# Side-chain swaps in a minibinder against cytochrome c556

Target, cytochrome c556 from Stappiaceae: MLKTCMRGLAFAVPLFMASSLAIADPVETRQNMMKSVGAATGTLGKMLKGETDYDAALATMAMRVLFTTPSGFVTQFPEGSETGGDTEAAPKIWEDKAGFEKIAMDLQAAALAALPAAGGGLEQLKGAFGPVAQNCKACHEDYRIKKD

Starting minibinder, 93 residues: SLRAEVRRLARAVAASRPSSPDEGLARLMAFPNRAERIAKAARDDPRGARRVFMLAQEMRAKVQSLQSRPPEGRAGYREVQREFVRLLREIAR

Here is the predicted structure of the unmutated complex.
């Protein structure tokens, strides 16, 4: 009898736990941020390769995603989030938070500097994209779990 | 049409009246998902669809940045809401 009543009372606990489930899982959040960054980088890359026509508005919007994301992204690595889900975050992030945060801030700075060029034509975008892409590569080499 | 769907989304965003900051944040997250669905469903405007898709990514990044703040710092959801309306209206022009 107590076992049945305890099962009936178990769903009352969700109200108390709702405050601890307030916003989002940091693993899922940072993975979604990387999907958005990947979409922005891929969009710029297609224009640079001639796979799609240059579009100044689209290039500016894509660069703005790269500028907007890093500051929030670095907050999504709290202790206890090293595992869970299908995280690709390397342990080095927690071993060298300062180095990880510096690369993210360097990406933000490169994207900010590239904003006028992104909308200024394909040649300007080409000149500004290199530093942005370099920061993406550097972060993935040290702070993402390697596949193959 | 793509523009009509984007204008409809802009109106829905403008009309949103959440009862709490946490509900406001949850609604703000749903708007970029809807913008992305509009972009993916568009068939006759590939250039416009790519722009709306990228706008969805920009909107998502702004909301996710707000989600990482302490609760008292989330009072900015109305500013983000107004920015979303501005961006959606501009792209639907």
């Amino acid at each position: 009898m107590l076992k049945t009543c305890m099962r009936g009372l178990a769903f009352a606990v969700p109200l108390f736990m709702a405050s601890s489930l307030a916003i989002a899982d940091p693993v899922e959040t940072r993975q979604n941020m990387m999907k958005s960054v990947g979409a922005a980088t891929g969009t710029l890359g297609k224009m640079l390769k001639g796979e799609t026509d240059y579009d100044a508005a689209l290039a500016t919007m894509a660069m703005r995603v790269l500028f907007t994301t890093p500051s929030g992204f670095v907050t999504q690595f709290p202790e206890g989030s090293e595992t869970g889900g299908d995280t690709e975050a390397a342990p080095k992030i927690w071993e060298d938070k300062a180095g990880f945060e510096k690369i993210a801030m360097d990406l933000q700075a490169a994207a900010l500097a590239a904003l006028p060029a992104a909308g200024g034509g394909l040649e300007q975008l080409k000149g500004a994209f290199g530093p942005v892409a370099q920061n993406c590569k550097a972060c993935h080499e040290d702070y993402r779990i390697k596949k193959d | 049409s793509l523009r009509a769907e984007v204008r409809r989304l802009a109106r829905a965003v403008a009309a949103s009246r959440p009862s709490s900051p946490d509900e406001g944040l949850a609604r703000l997250m749903a708007f970029p998902n809807r913008a992305e669905r509009i972009a993916k469903a568009a068939r006759d405007d590939p250039r416009g669809a790519r722009r709306v898709f990228m706008l969805a990514q920009e909107m998502r990044a702004k909301v996710q940045s707000l989600q990482s703040r302490p609760p008292e710092g989330r009072a900015g959801y109305r500013e983000v809401q107004r920015e979303f309306v501005r961006l959606l209206r501009e792209i639907a022009r």

The site is a mostly helical surface formed by two stretches of the target, roughly T29 to T43 and D55 to Q76. The binder lays helix 3 across it. At one end, binder R47 and R51 form salt bridges with target D55. Binder M54 sits among target A40, T43, L58, M61 and A62, while its neighbours F53 and L55 touch target A39 and M61, respectively.

Further along, binder Q57 hydrogen-bonds to target S36, and binder E58 pairs with target R64. Binder A61, Q64 and S68 meet target T68, M33 and T75, in that order.

All structures and binding effects described here are computed predictions, not measurements. Each design is compared with the parent sequence, meaning the best one so far.

## Design 1: G73->M

Swapping binder G73 for methionine is predicted to stabilize the complex. This helix 4 position has no consistent contact with the target as either residue, and elsewhere binder L55 loses its packing against target M61. Methionine suits a helix better than glycine does, so the benefit may lie in the binder's own fold, but the contacts don't explain it. M73 is carried forward.

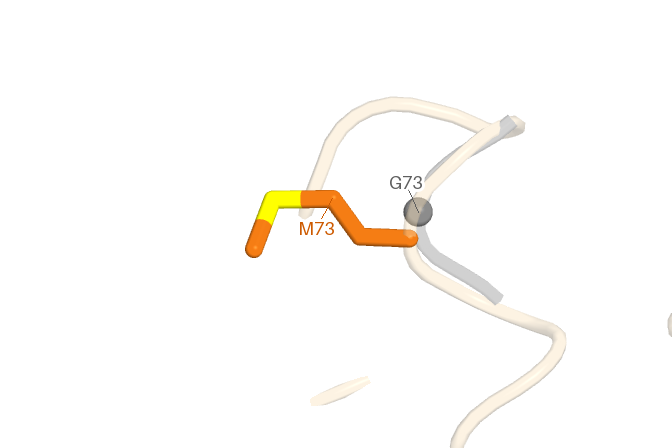
G73->M with the old binder laid onto the new pose, the old side chain gray and the new one orange; target residues, blue in close-ups, are too distant to appear. These views use one predicted model apiece and draw its polar contacts as dashes; the text follows the consensus of the predictions, so the two can differ.

## Design 2: G76->L

With G76->L in the binder, predicted affinity is essentially unchanged. Neither residue engages the target from this spot in helix 4, so replacing a helical glycine is no automatic gain. The parent sequence keeps G76.

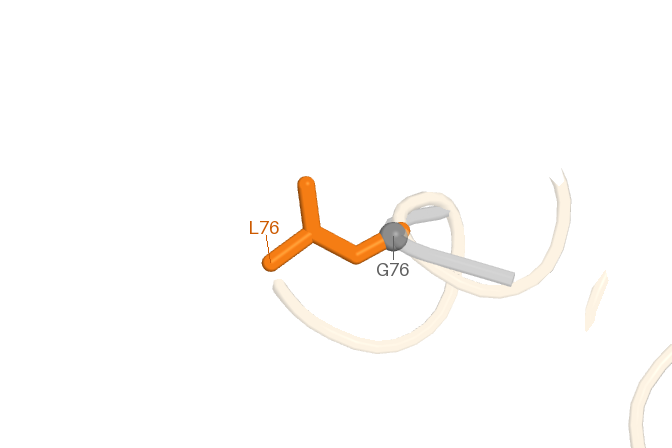
G76->L, with no target residue near enough to draw.

## Design 3: A30->R and R47->K

The binder swaps A30->R and R47->K together have a neutral predicted effect. Position 30, in helix 2, makes no lasting target contact either way. At position 47, both arginine and lysine only graze target D55 in this comparison. Lysine preserves the positive charge, which may be why it is tolerated. Neither swap is kept.

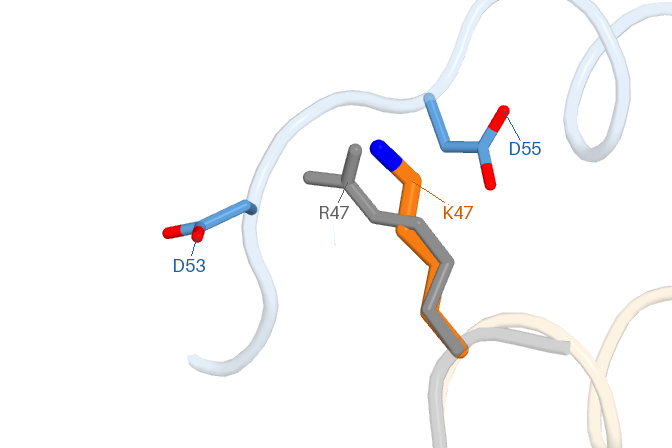
R47->K beside target D53 and D55.

## Design 4: M54->T and Q57->Y

Combining M54->T with Q57->Y in the binder is predicted to destabilize the complex severely. In the parent sequence, M54 fills the largely nonpolar patch around target L58, M61 and A62, and binder Q57 both packs against and hydrogen-bonds to target S36.

The variant cannot be placed reliably on the target, so its new contacts are unknown. Threonine may be too short and polar, or tyrosine too bulky, but this design cannot separate the two. Both are dropped.

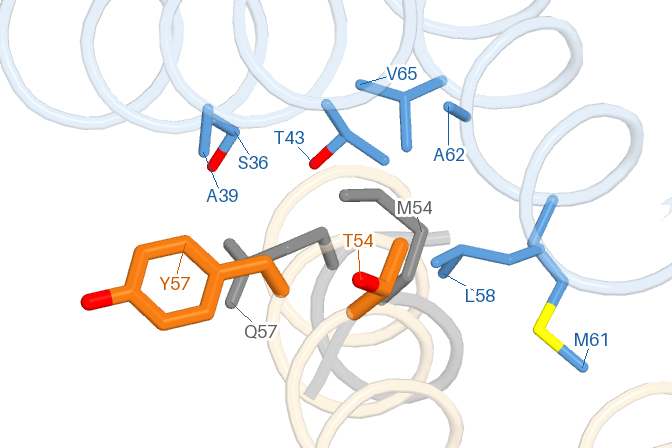
M54->T and Q57->Y with target S36, A39, T43, L58, M61, A62 and V65.

## Design 5: M54->A

Predicted affinity decreases sharply when binder M54 alone becomes alanine. Methionine reaches target A40, T43, L58, M61 and A62, bridging both stretches of the site, whereas alanine reaches only M61. A new contact between binder Q57 and target A39 does not make up the difference. The likely reason is that a long, flexible, nonpolar side chain fills space that a methyl group leaves empty. M54 stays.

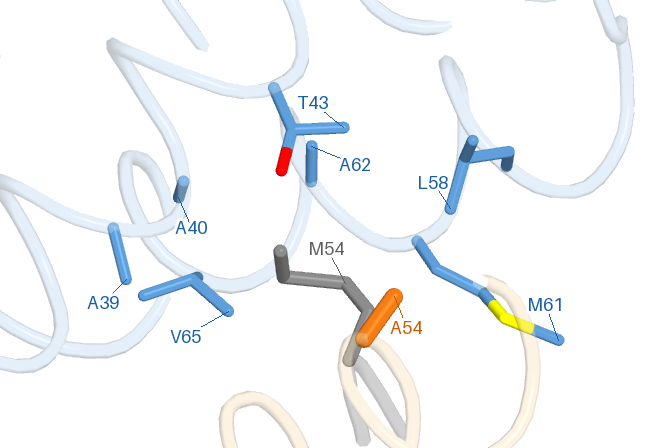
M54->A among target A39, A40, T43, L58, M61, A62 and V65.

## Design 6: S65->V

The predicted effect of binder S65->V is positive. Serine at this helix 3 position hydrogen-bonds to target S71; valine gives up that bond and rests against target T68. A surface hydrogen bond competes with water and often earns little, so covering the methyl-bearing threonine with a nonpolar group is plausibly the better trade. V65 joins M73 in the parent sequence.

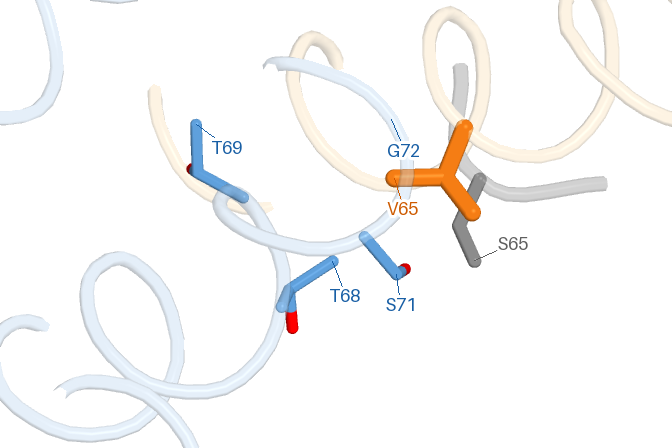
S65->V facing target T68, T69, S71 and G72.

## Design 7: V65->Q and S68->N

Making V65->Q and S68->N together in the binder decreases predicted affinity. Glutamine still lies against target T68 and adds hydrogen bonds to its backbone and to target S71. At binder position 68, a hydrogen bond to target T75 replaces packing against it. Elsewhere, binder R47 and M54 gain packing with target D55 and V65, respectively, and binder K62 is no longer close to the like-charged target R64.

These contacts look favorable and do not account for the loss. Stripping water from two amides may cost more than the bonds repay, though neither swap can be blamed individually. The parent sequence stands.

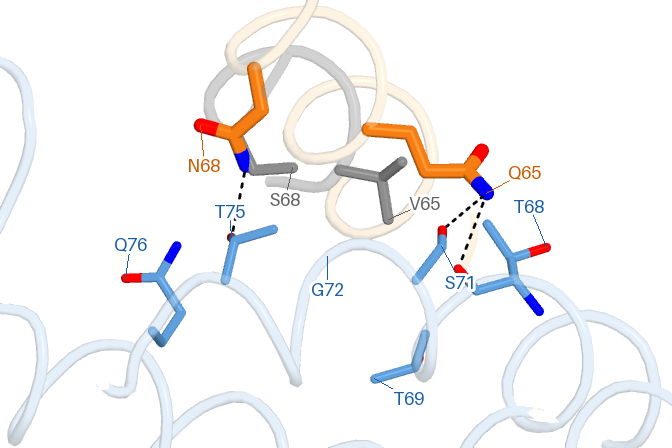
V65->Q and S68->N with target T68, T69, S71, G72, T75 and Q76.

## Design 8: R51->E

The binder charge reversal R51->E is predicted to destabilize the complex. Arginine forms a salt bridge with target D55, while glutamate puts a negative charge beside that same carboxylate. Glutamate does pack against target L58 and M61, and the close approach of binder K62 to target R64 disappears, but turning attraction into repulsion probably outweighs both. R51 is retained.

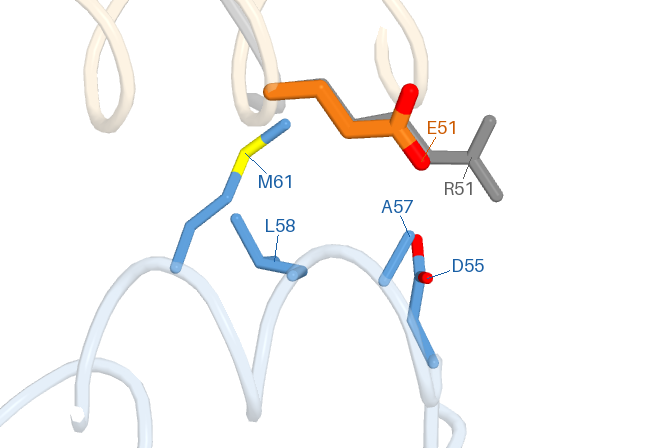
R51->E near target D55, A57, L58 and M61.

## Design 9: F53->P and M54->R

For binder F53->P plus M54->R, the predicted effect is strongly negative. The parent sequence has F53 against target A39 and M54 in its nonpolar patch; the variant yields no trustworthy binding geometry. Proline lacks the backbone NH that a helix uses for hydrogen bonding, and arginine would bring a charge into greasy surroundings. Either could be responsible, and neither is carried forward.

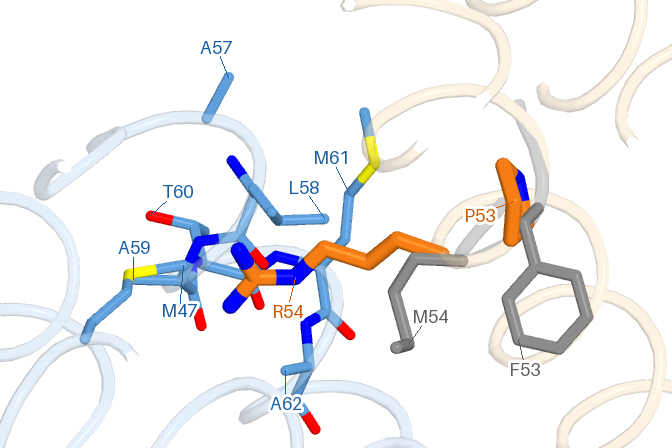
F53->P and M54->R laid onto the earlier design's pose, with target M47 and A57 through A62.

## Design 10: A30->R

On its own, binder A30->R leaves predicted affinity about where it was. As in design 3, neither side chain finds a steady partner on the target. This also suggests that the earlier neutral result was not hiding opposite effects from its two swaps. A30 remains.

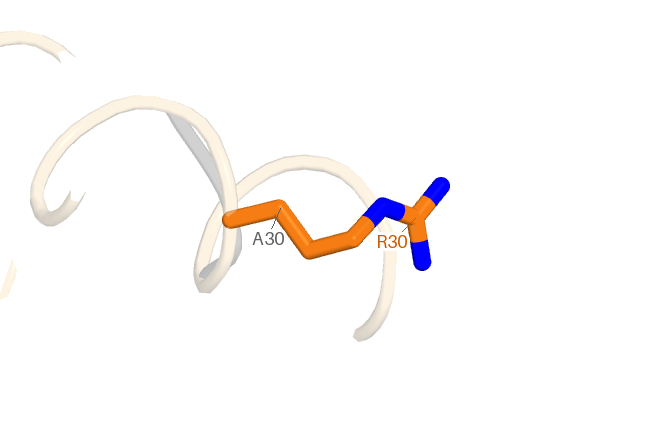
A30->R, with no target residue within drawing range.

## Design 11: P32->V and L87->S

Predicted affinity increases with the binder pair P32->V and L87->S. Position 32, in helix 2, has no regular target contact before or after. In helix 4, L87 just brushes target R64, and serine makes no stable contact.

The new packing appears on helix 3, where binder R51 and L55 both meet target M61. Removing a helical proline or shrinking the leucine might let the helices settle differently, but the credit belongs to the pair. Both swaps enter the parent sequence.

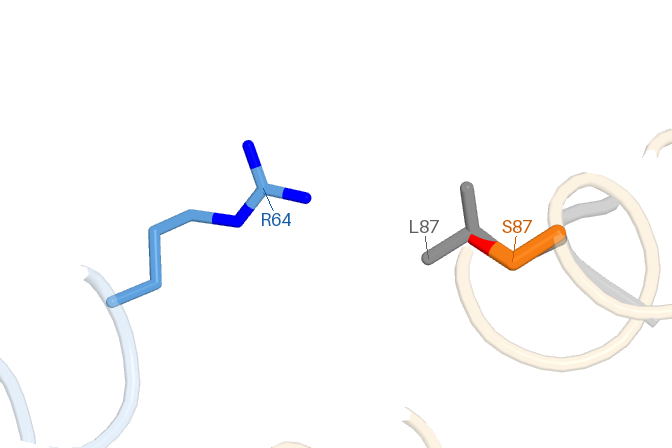
L87->S with target R64.

## Design 12: R27->M

Binder R27->M is predicted neither to stabilize nor to destabilize the complex appreciably. It removes a charge from helix 2, but neither residue holds a contact with the target, which fits the flat result. The swap is not adopted.

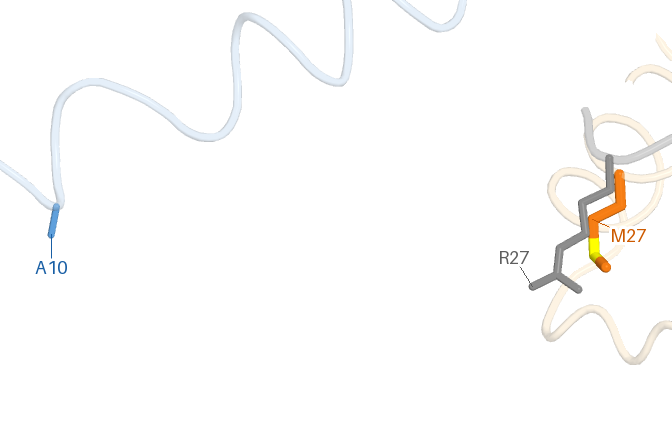
R27->M with target A10.

## Design 13: V65->T

Swapping binder V65 for threonine has a negative predicted effect. Threonine has nearly valine's shape, with a hydroxyl replacing one methyl, yet it lies against target G72 instead of T68. Binder K62 now touches target T68, and binder S68 gains a hydrogen bond to target T75, without offsetting the loss. This suggests that valine's nonpolar character matters beyond its branched shape. The parent sequence keeps valine.

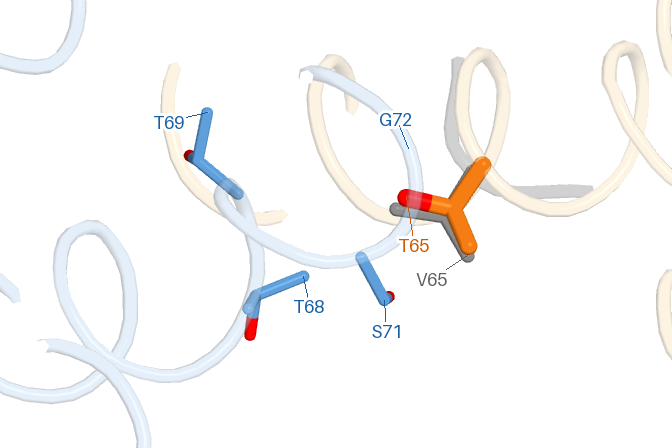
V65->T beside target T68, T69, S71 and G72.

## Design 14: R47->Y

With binder R47->Y, predicted affinity decreases. In the current parent sequence, arginine forms a salt bridge with target D55, which the uncharged tyrosine scarcely reaches. Given that lysine is tolerated in design 3, positive charge seems to be the useful feature here. R47 stays.

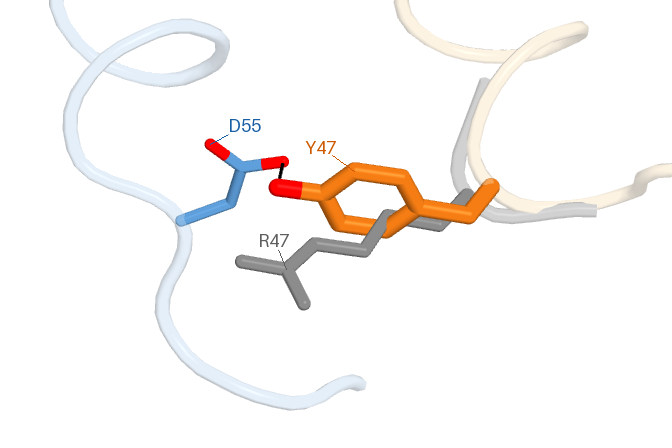
R47->Y next to target D55.

## Design 15: V65->S

Returning binder V65 to serine is predicted to destabilize the complex. The hydrogen bond to target S71 comes back and valine's packing against target T68 is lost, although binder K62 picks up a contact with T68. This mirrors design 6 and shows that the predicted preference for valine holds with V32 and S87 present. The reversion is discarded.

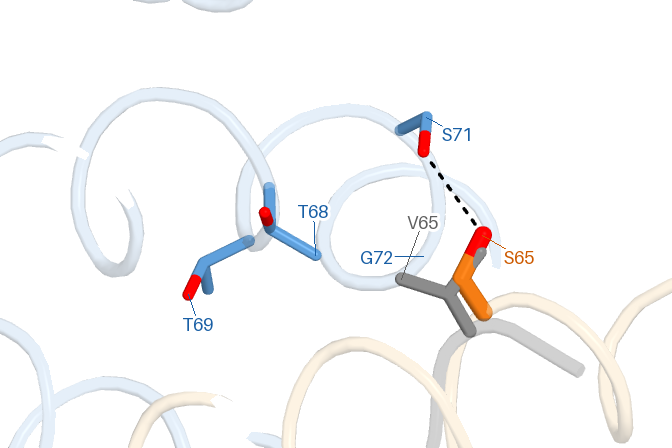
V65->S with target T68, T69, S71 and G72.

## The resulting binder

Design 11 is the best overall, carrying P32->V, S65->V, G73->M and L87->S. Its predicted affinity is far higher than that of the starting binder, and its interface is modelled with confidence.

Final sequence: SLRAEVRRLARAVAASRPSSPDEGLARLMAFVNRAERIAKAARDDPRGARRVFMLAQEMRAKVQVLQSRPPEMRAGYREVQREFVRSLREIAR

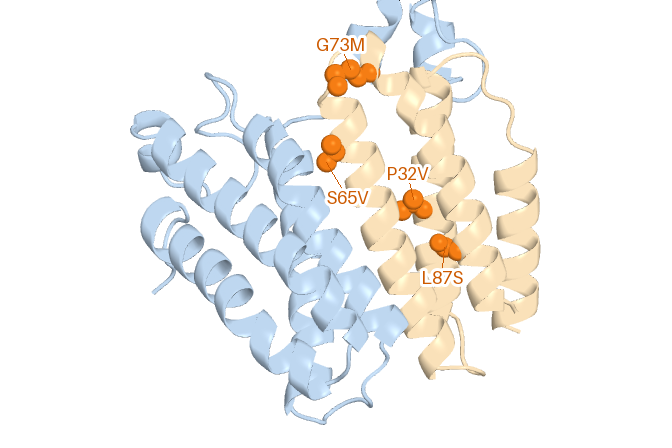
The whole final complex, with the target pale blue, the binder pale orange and the side chains that differ from the start as orange spheres.

## What this target wants from a binder

The predictions favor an interface carried by binder helix 3. They call for a long nonpolar side chain, methionine, at position 54 to span target A40, T43, L58, M61 and A62. They also favor positive charges at binder positions 47 and 51, facing target D55, and a compact nonpolar valine at 65, against target T68.

The final model retains binder Q57 on target S36, E58 on target R64 and S68 on target T75, though none is tested alone. Away from the interface, M73 and the V32/S87 pair are favored, possibly through the binder's fold.

The predictions argue against truncating binder M54, making position 51 acidic, replacing R47 with tyrosine, or putting serine or threonine at 65. The paired swaps M54->T with Q57->Y and F53->P with M54->R are strongly disfavored. V65->Q with S68->N is also disfavored despite its added hydrogen bonds, so at this end of the site nonpolar packing looks the better choice.